The target was an ABC transporter ATPase from Cytophagia: MFISFDQITPGARLWVYQASRALTTAEASAIETAIRPALESWAAHGHPLLASAQVVNNRFLLLAVDEGAGLPSGCSIDSSVHTVQAIGQQLSRDGEPVDFMDRSATYLAADGSVQALPLPAIKAAVADGTLTPDTPVFNTLIKTKADYLSQWQVPAQSTWLKRYFFQTAVR

The starting design was a 77-residue minibinder: MTVEELLKRLKEIDKESPHKSEIEILNILMEDLAEVEDEVIIEAIKRFNKHNGLVFEFDEEDGLAFLKYDKRKRLNQ

Modelled complex:
């Protein structure tokens, strides 16, 4: 059963799907509309689950579920991944779909846009000072709505990106 | 973390797969591997996959960029 993101509990379990490119406002609205029927069908043990979705920063699809009445199965979440990637195919530009499993390091640039460092480019960005331990980055591994409300942007060293700042050498 | 310790951890994570989505498994791996040397990751995945199928993927040159988990590729016993 779908409810608005504002209405879902802070304890709700959260998944973040990062798009492989920036989305327009129209694309963000289309994604939110297209995912809603899938969320309306979610149930655990025959009981409807309260679920929500929101596109934020024109780049991230947040999927949330209130686990109070029961836990969604991994199969329900995997089915939703398939639905999200199908939407990404519909948004293709020049034969390039939107991939919602993108894992680039993302941050707000000075102009307010979301910038992405492909994972192969991170070492160079650290070496030249583009990415520092204190650079605010999007914390895409958060697990609850409460974490989204308080920890959506954090210093890079507080995330898995810490491996690029503290692995100096050696074994 | 040693190769043997990581291999044990990969087995624990894969055992949880009936209760977690693939994206949840990938997020756990991204956090667990944050401080593990690439050579240890590559060898542990190689040993795990030898007996279980191409469930995990990791590329030495691109590092975490090619970290993948696909429970559908698990070999039957």
């Amino acid at each position: 059963m779908f409810i608005s993101f504002d209405q879902i509990t802070p304890g709700a379990r959260l998944w973040v799907y990062q798009a492989s490119r920036a989305l327009t406002t129209a694309e963000a609205s289309a994604i939110e509309t297209a995912i809603r029927p899938a969320l309306e069908s979610w149930a655990a043990h025959g009981h409807p689950l309260l679920a929500s979705a929101q596109v934020v920063n024109n780049r991230f699809l947040l999927l949330a579920v209130d686990e109070g009445a029961g836990l969604p199965s991994g199969c329900s979440i995997d089915s939703s991944v398939h639905t999200v990637q199908a939407i990404g195919q519909q948004l293709s530009r020049d034969g390039e779909p939107v991939d919602f499993m993108d894992r680039s390091a993302t941050y707000l640039a000075a102009d307010g846009s979301v910038q992405a460092l492909p994972l192969p480019a991170i070492k160079a960005a650290v070496a030249d000072g583009t990415l520092t331990p204190d650079t605010p980055v999007f914390n895409t591994l958060i697990k609850t709505k409460a974490d989204y409300l308080s920890q959506w942007q954090v210093p890079a060293q507080s995330t898995w990106l810490k491996r690029y700042f503290f692995q100096t050498a050696v074994r | 973390m040693t190769v043997e310790e990581l291999l044990k951890r990969l087995k624990e994570i894969d055992k949880e797969s009936p209760h977690k989505s693939e994206i949840e498994i990938l997020n756990i791996l991204m956090e667990d591997l944050a401080e593990v040397e690439d050579e240890v990751i590559i060898e542990a995945i190689k040993r795990f996959n030898k007996h279980n199928g191409l469930v995990f993927e990791f590329d030495e040159e691109d590092g975490l960029a090619f970290l993948k988990y696909d429970k559908r590729k698990r070999l039957n016993q």

The site on the target combined nonpolar side chains, including Trp15, Tyr17, Met101, Leu119, Pro120, Leu141 and Trp160, with basic ones, including Arg13, Arg103, Lys143, Lys162 and Arg163. The binder met it mainly through helix 2, the adjoining loops and the region around strand 2. All structures and all effects on binding were computed, and none was measured. Each mutant was made from the running best, initially the starting design, and compared with it.

## Tryptophan at position 35

Tryptophan in place of the binder's Glu35 left predicted binding about the same. This loop glutamate had rested against target Lys162 and formed a salt bridge with it. Tryptophan kept the packing and also reached target Phe166, but the bridge was lost, as was a backbone hydrogen bond from binder Leu67 to target Arg103. Gains and losses may have cancelled, and the change was not kept.

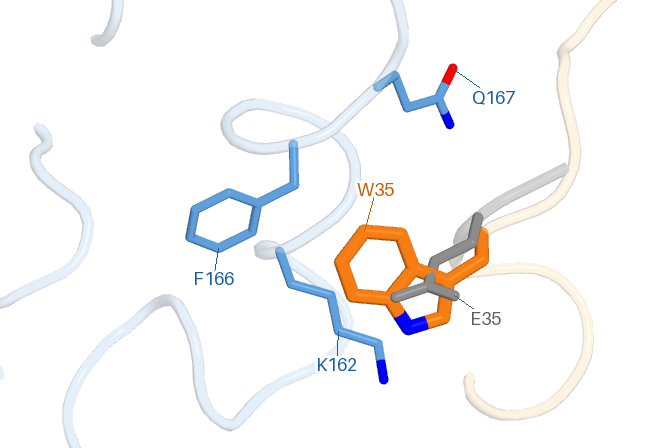
Tryptophan (orange) in place of binder Glu35 (gray), with target Lys162, Phe166 and Gln167 (blue). The close-ups each come from a single predicted structure, whose polar contacts are dashed; the text goes by what most predictions agree on, which may be fewer bonds.

## Threonine at position 18

With threonine in place of the binder's Pro18, predicted affinity was essentially unchanged. Both residues only grazed target Gly74 from a loop, so exchanging a rigid ring for a small polar side chain altered little at the interface. Proline stayed.

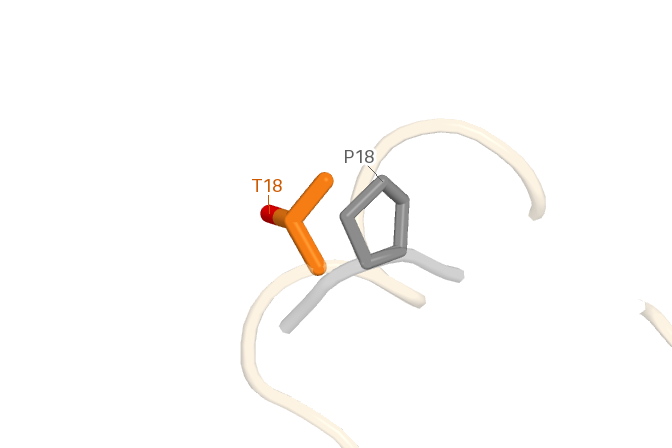
Threonine in place of binder Pro18, with no target residue near enough to be drawn.

## Leucine at position 20

Leucine in place of the binder's Lys20 was predicted neither to improve nor to impair binding. The loop lysine had sat near another positive charge, target Arg13. Leucine removed that pairing but found no lasting contact of its own, and the result suggested that the repulsion had cost little. The starting design remained the running best.

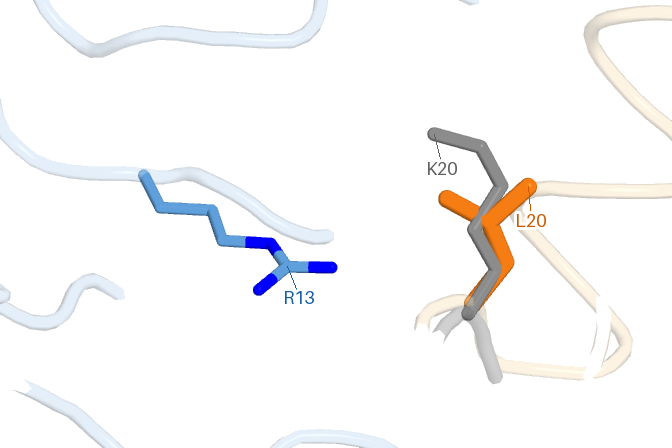
Leucine in place of binder Lys20, with target Arg13.

## Tyrosine at position 26

The mutant with tyrosine in place of the binder's Leu26 was level with the running best by the score. Leucine, on helix 2, had made only marginal contact with target Met101, whereas tyrosine lay against target Arg103. Aromatic rings often pair well with arginine, but this contact brought no evident benefit, and the change was set aside.

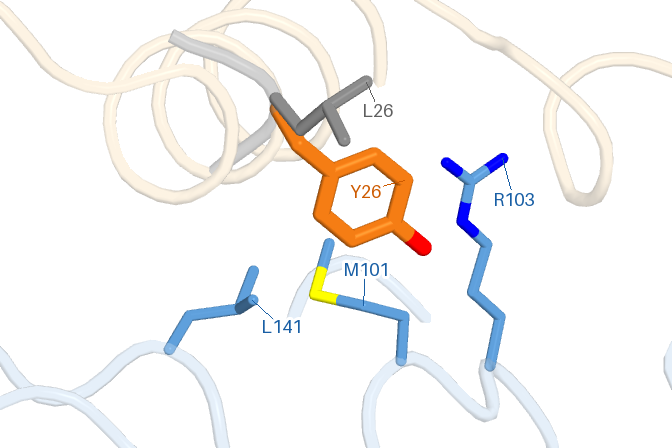
Tyrosine in place of binder Leu26, with target Met101, Arg103 and Leu141.

## Arginine at position 22

Predicted affinity held steady with arginine in place of the binder's Glu22. This helix 2 glutamate had made a backbone hydrogen bond to target Asp78 while holding a like charge close to it. Reversing the charge produced no salt bridge: arginine merely brushed target Asp78 and Met101, and binder Lys71 lost its own bridge to that aspartate. The lost bonds may have offset any relief of repulsion. Glutamate was retained.

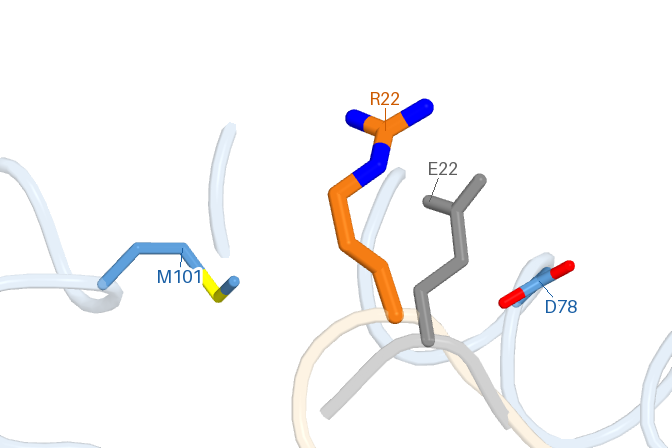
Arginine in place of binder Glu22, with target Asp78 and Met101.

## Tyrosine at position 27

Tyrosine in place of the binder's Asn27 made predicted binding weaker. The asparagine, in the middle of helix 2, had packed against target Leu141. The mutant could not be placed reliably on the target, so its contacts were unknown, although a large ring may have been hard to fit where a compact amide had sat. The change was rejected.

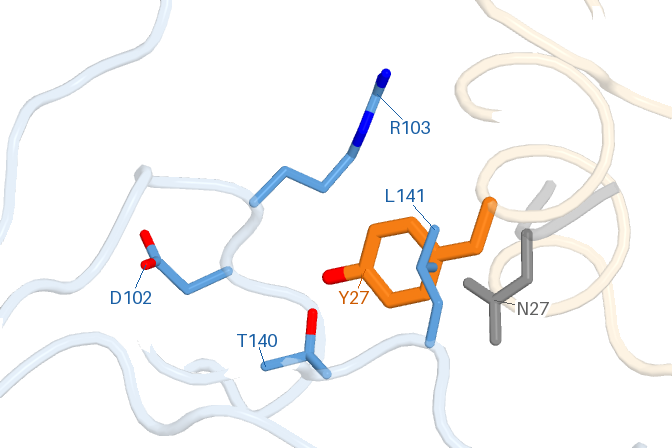
Tyrosine in place of binder Asn27, with target Asp102, Arg103, Thr140 and Leu141.

## Proline at position 37

Proline in place of the binder's Glu37 had no appreciable effect on predicted binding. The loop glutamate had no persistent partner on the target, and proline came only into glancing contact with target Gln167. The loop apparently tolerated a stiffer backbone without profiting from it, and the running best stood.

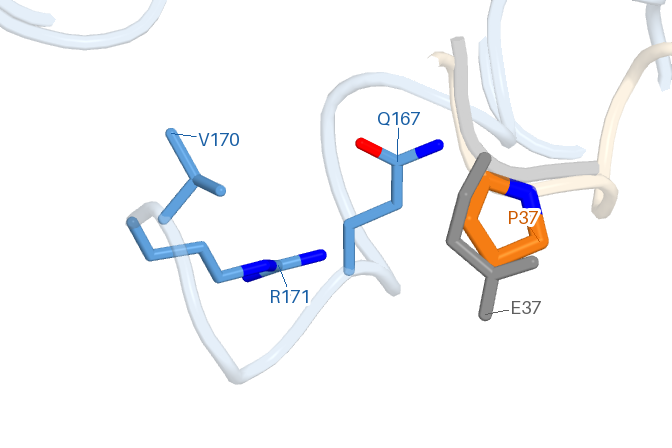
Proline in place of binder Glu37, with target Gln167, Val170 and Arg171.

## Aspartate at position 35

With aspartate in place of the binder's Glu35, predicted affinity neither rose nor fell noticeably. The shorter acid preserved the salt bridge to target Lys162 but no longer packed against it. Together with the tryptophan mutant, this suggested that the loop position accepted quite different ways of meeting the lysine. Glutamate stayed.

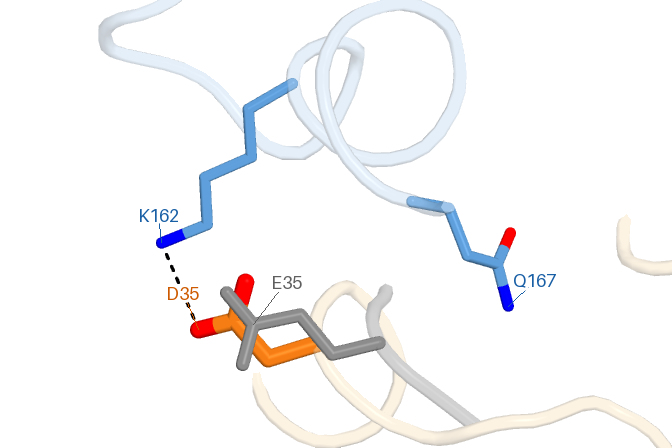
Aspartate in place of binder Glu35, with target Lys162 and Gln167.

## Tryptophan at position 34

Tryptophan in place of the binder's Ala34 was predicted to impair binding severely. The alanine, at the end of helix 2, had nestled against target Trp160 and Lys162, and no dependable arrangement of the complex emerged for the mutant. A methyl group probably allowed a close approach that the much larger indole prevented. The change was discarded.

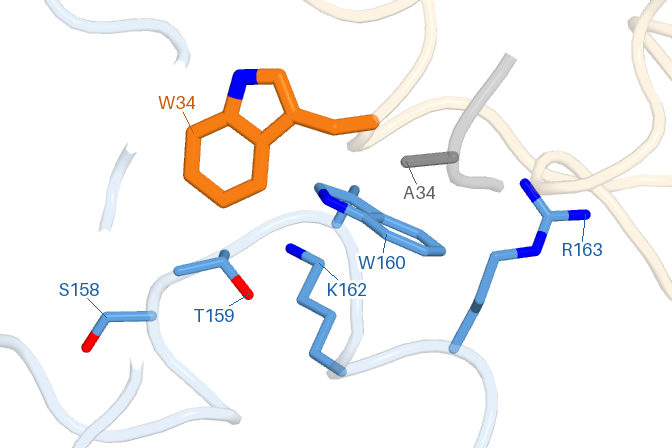
Tryptophan in place of binder Ala34, with target Ser158, Thr159, Trp160, Lys162 and Arg163.

## Isoleucine at position 62

Isoleucine in place of the binder's Asp62 made predicted binding much stronger. From the loop before strand 2, aspartate had packed only against target Pro120. Isoleucine covered both Leu119 and Pro120 of the target and made a backbone hydrogen bond to target Tyr164. A branched hydrocarbon probably suited this nonpolar patch better than a carboxylate, which is costly to withdraw from water.

Contacts also shifted elsewhere. Binder Asn27 and Asp38 gained hydrogen bonds to target Arg103 and Gln167, respectively, and binder Glu60 gained a backbone hydrogen bond to target Lys123. Binder Leu67 lost its backbone bond to target Arg103, and binder Lys71 its salt bridge to target Asp78. Some of the benefit may therefore have come from the binder settling differently. This mutant became the running best.

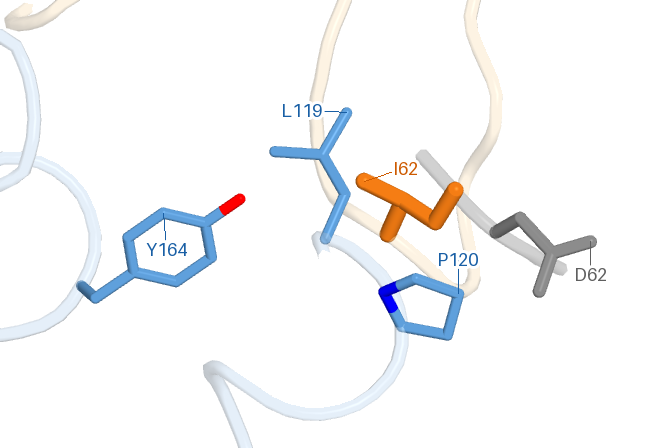
Isoleucine in place of binder Asp62, with target Leu119, Pro120 and Tyr164.

## Tryptophan at position 63

With tryptophan in place of the binder's Gly63, predicted affinity fell sharply. In the running best, this strand 2 glycine had formed a backbone hydrogen bond to target Arg163. The mutant's position on the target was too uncertain for contacts to be assigned. Glycine permits tight approaches and unusual backbone angles, and tryptophan may have ruled out either. Glycine was retained.

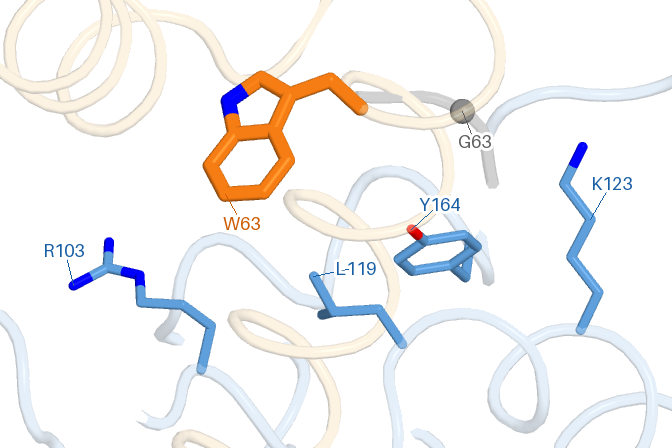
Tryptophan in place of binder Gly63, with the mutant laid onto the earlier design's pose beside target Arg103, Leu119, Lys123 and Tyr164.

## Phenylalanine at position 31

The mutant carrying phenylalanine in place of the binder's Glu31 was inferior by the score. This helix 2 glutamate had both packed against target Leu141 and formed a salt bridge with target Lys143. Phenylalanine gave up the charge pair and scarcely reached the leucine, so its greater hydrophobicity seemed to offer nothing in return. The change was dropped.

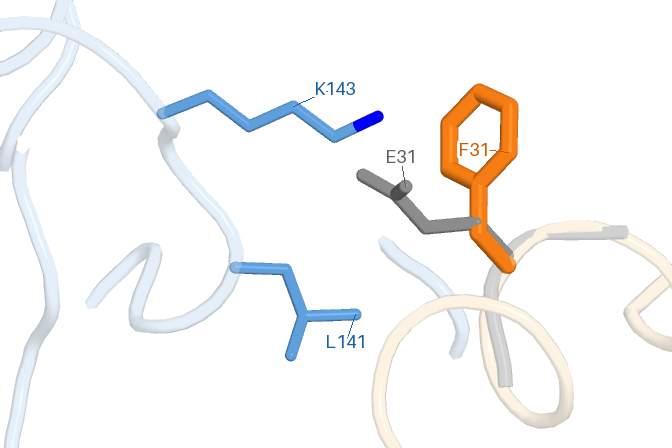
Phenylalanine in place of binder Glu31, with target Leu141 and Lys143.

## Glutamine at position 26

With glutamine in place of the binder's Leu26, predicted affinity rose. In the running best, leucine had only skimmed target Arg103, whereas glutamine packed against it. A turn away on helix 2, binder Ile23 gained packing against target Val81 and a backbone hydrogen bond to target Arg103.

Tyrosine had also reached this arginine, in the starting design, without benefit, so contact alone was an unlikely explanation. The slimmer, flexible amide may have let the helix sit more snugly, although the two changes were made in different backgrounds. This mutant, carrying both Gln26 and Ile62, became the running best.

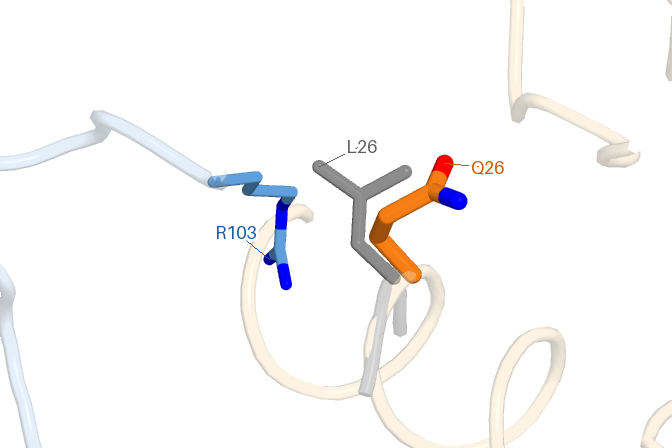
Glutamine in place of binder Leu26, with target Arg103.

## Lysine at position 37

Lysine in place of the binder's Glu37 gave much the same predicted binding. The glutamate still lacked a stable contact, and lysine made only slight contact with target Gln167 and Arg171. As with proline, the identity of this loop residue appeared to matter little, and the change was not carried forward.

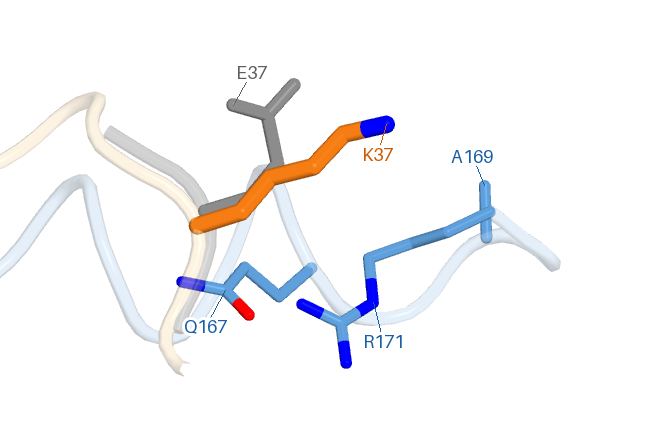
Lysine in place of binder Glu37, with target Gln167, Ala169 and Arg171.

## Tyrosine at position 27, beside Gln26

Tyrosine in place of the binder's Asn27, now in the design carrying Gln26 and Ile62, was again predicted to impair binding. Asparagine had hydrogen-bonded to target Arg103 and packed against target Leu141. Tyrosine lay against both and formed a hydrogen bond to the backbone of target Val16, while binder Glu24 gained packing against target Ile77.

However, the hydrogen bond from position 27 to the arginine was gone, and binder Ile23 lost both its packing against target Val81 and its backbone bond to target Arg103. The ring may have pushed helix 2 out of its preferred seat, which would also fit the earlier result at this position. Asparagine stayed.

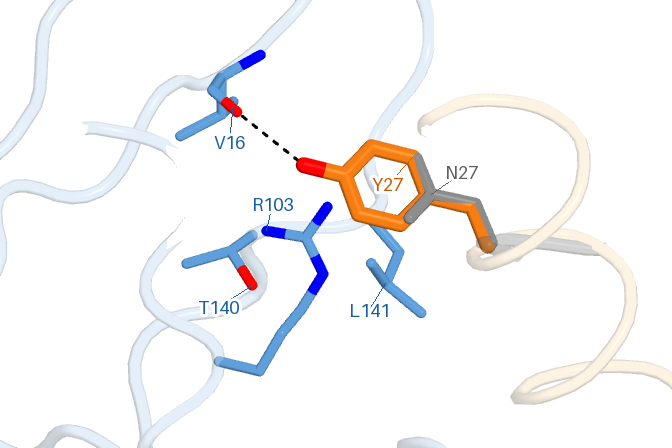
Tyrosine in place of binder Asn27, with target Val16, Arg103, Thr140 and Leu141.

## Glutamate at position 38

Glutamate in place of the binder's Asp38 left predicted affinity about where it was. The aspartate, on helix 3, had formed a salt bridge with target Arg163 and a hydrogen bond with target Gln167, whereas the longer acid only brushed the arginine. The contacts did not explain why these losses cost so little. The running best was unchanged.

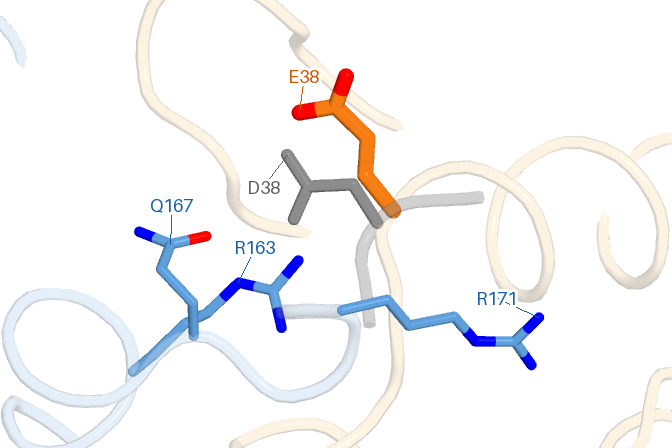
Glutamate in place of binder Asp38, with target Arg163, Gln167 and Arg171.

## The design and its interface

The best design overall carried glutamine in place of Leu26 and isoleucine in place of Asp62. Its predicted binding was much stronger than that of the starting design, and its interface was modelled with confidence.

Its sequence was: MTVEELLKRLKEIDKESPHKSEIEIQNILMEDLAEVEDEVIIEAIKRFNKHNGLVFEFDEEIGLAFLKYDKRKRLNQ

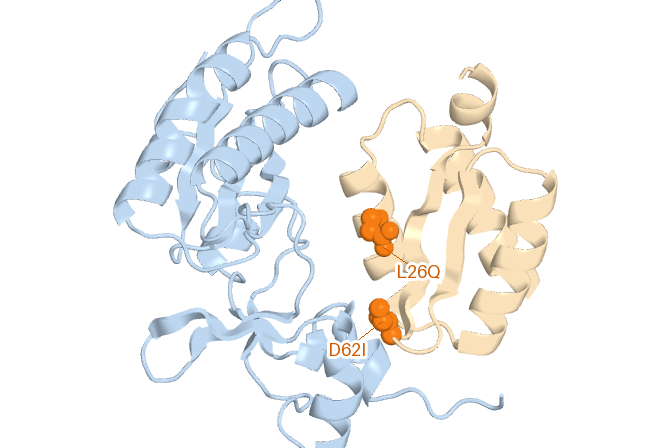
The whole final complex, with the target in pale blue, the binder in pale orange and the changed binder side chains, Gln26 and Ile62, as orange spheres.

The predictions favored a binder that engaged this target through helix 2 and the region around strand 2. In the latter, they favored a branched nonpolar side chain at binder position 62, against target Leu119 and Pro120, followed by glycine at 63. Along the helix, they favored glutamine at 26 and a compact amide at 27, both beside target Arg103, an acid at 31 for target Lys143, and a small residue at 34 against target Trp160 and Lys162. Binder Ile23, Met30, Leu64 and Phe66 supplied further nonpolar packing, and binder Glu24 paired with target Arg13, although no mutant tested these residues.

The changes tried at binder positions 18, 20, 22, 35, 37 and 38 made little predicted difference, even where they removed a like-charge pairing. What the predictions disfavored was aromatic bulk at positions 27 and 31 and, above all, at 34 and 63, where very small residues lay against the target.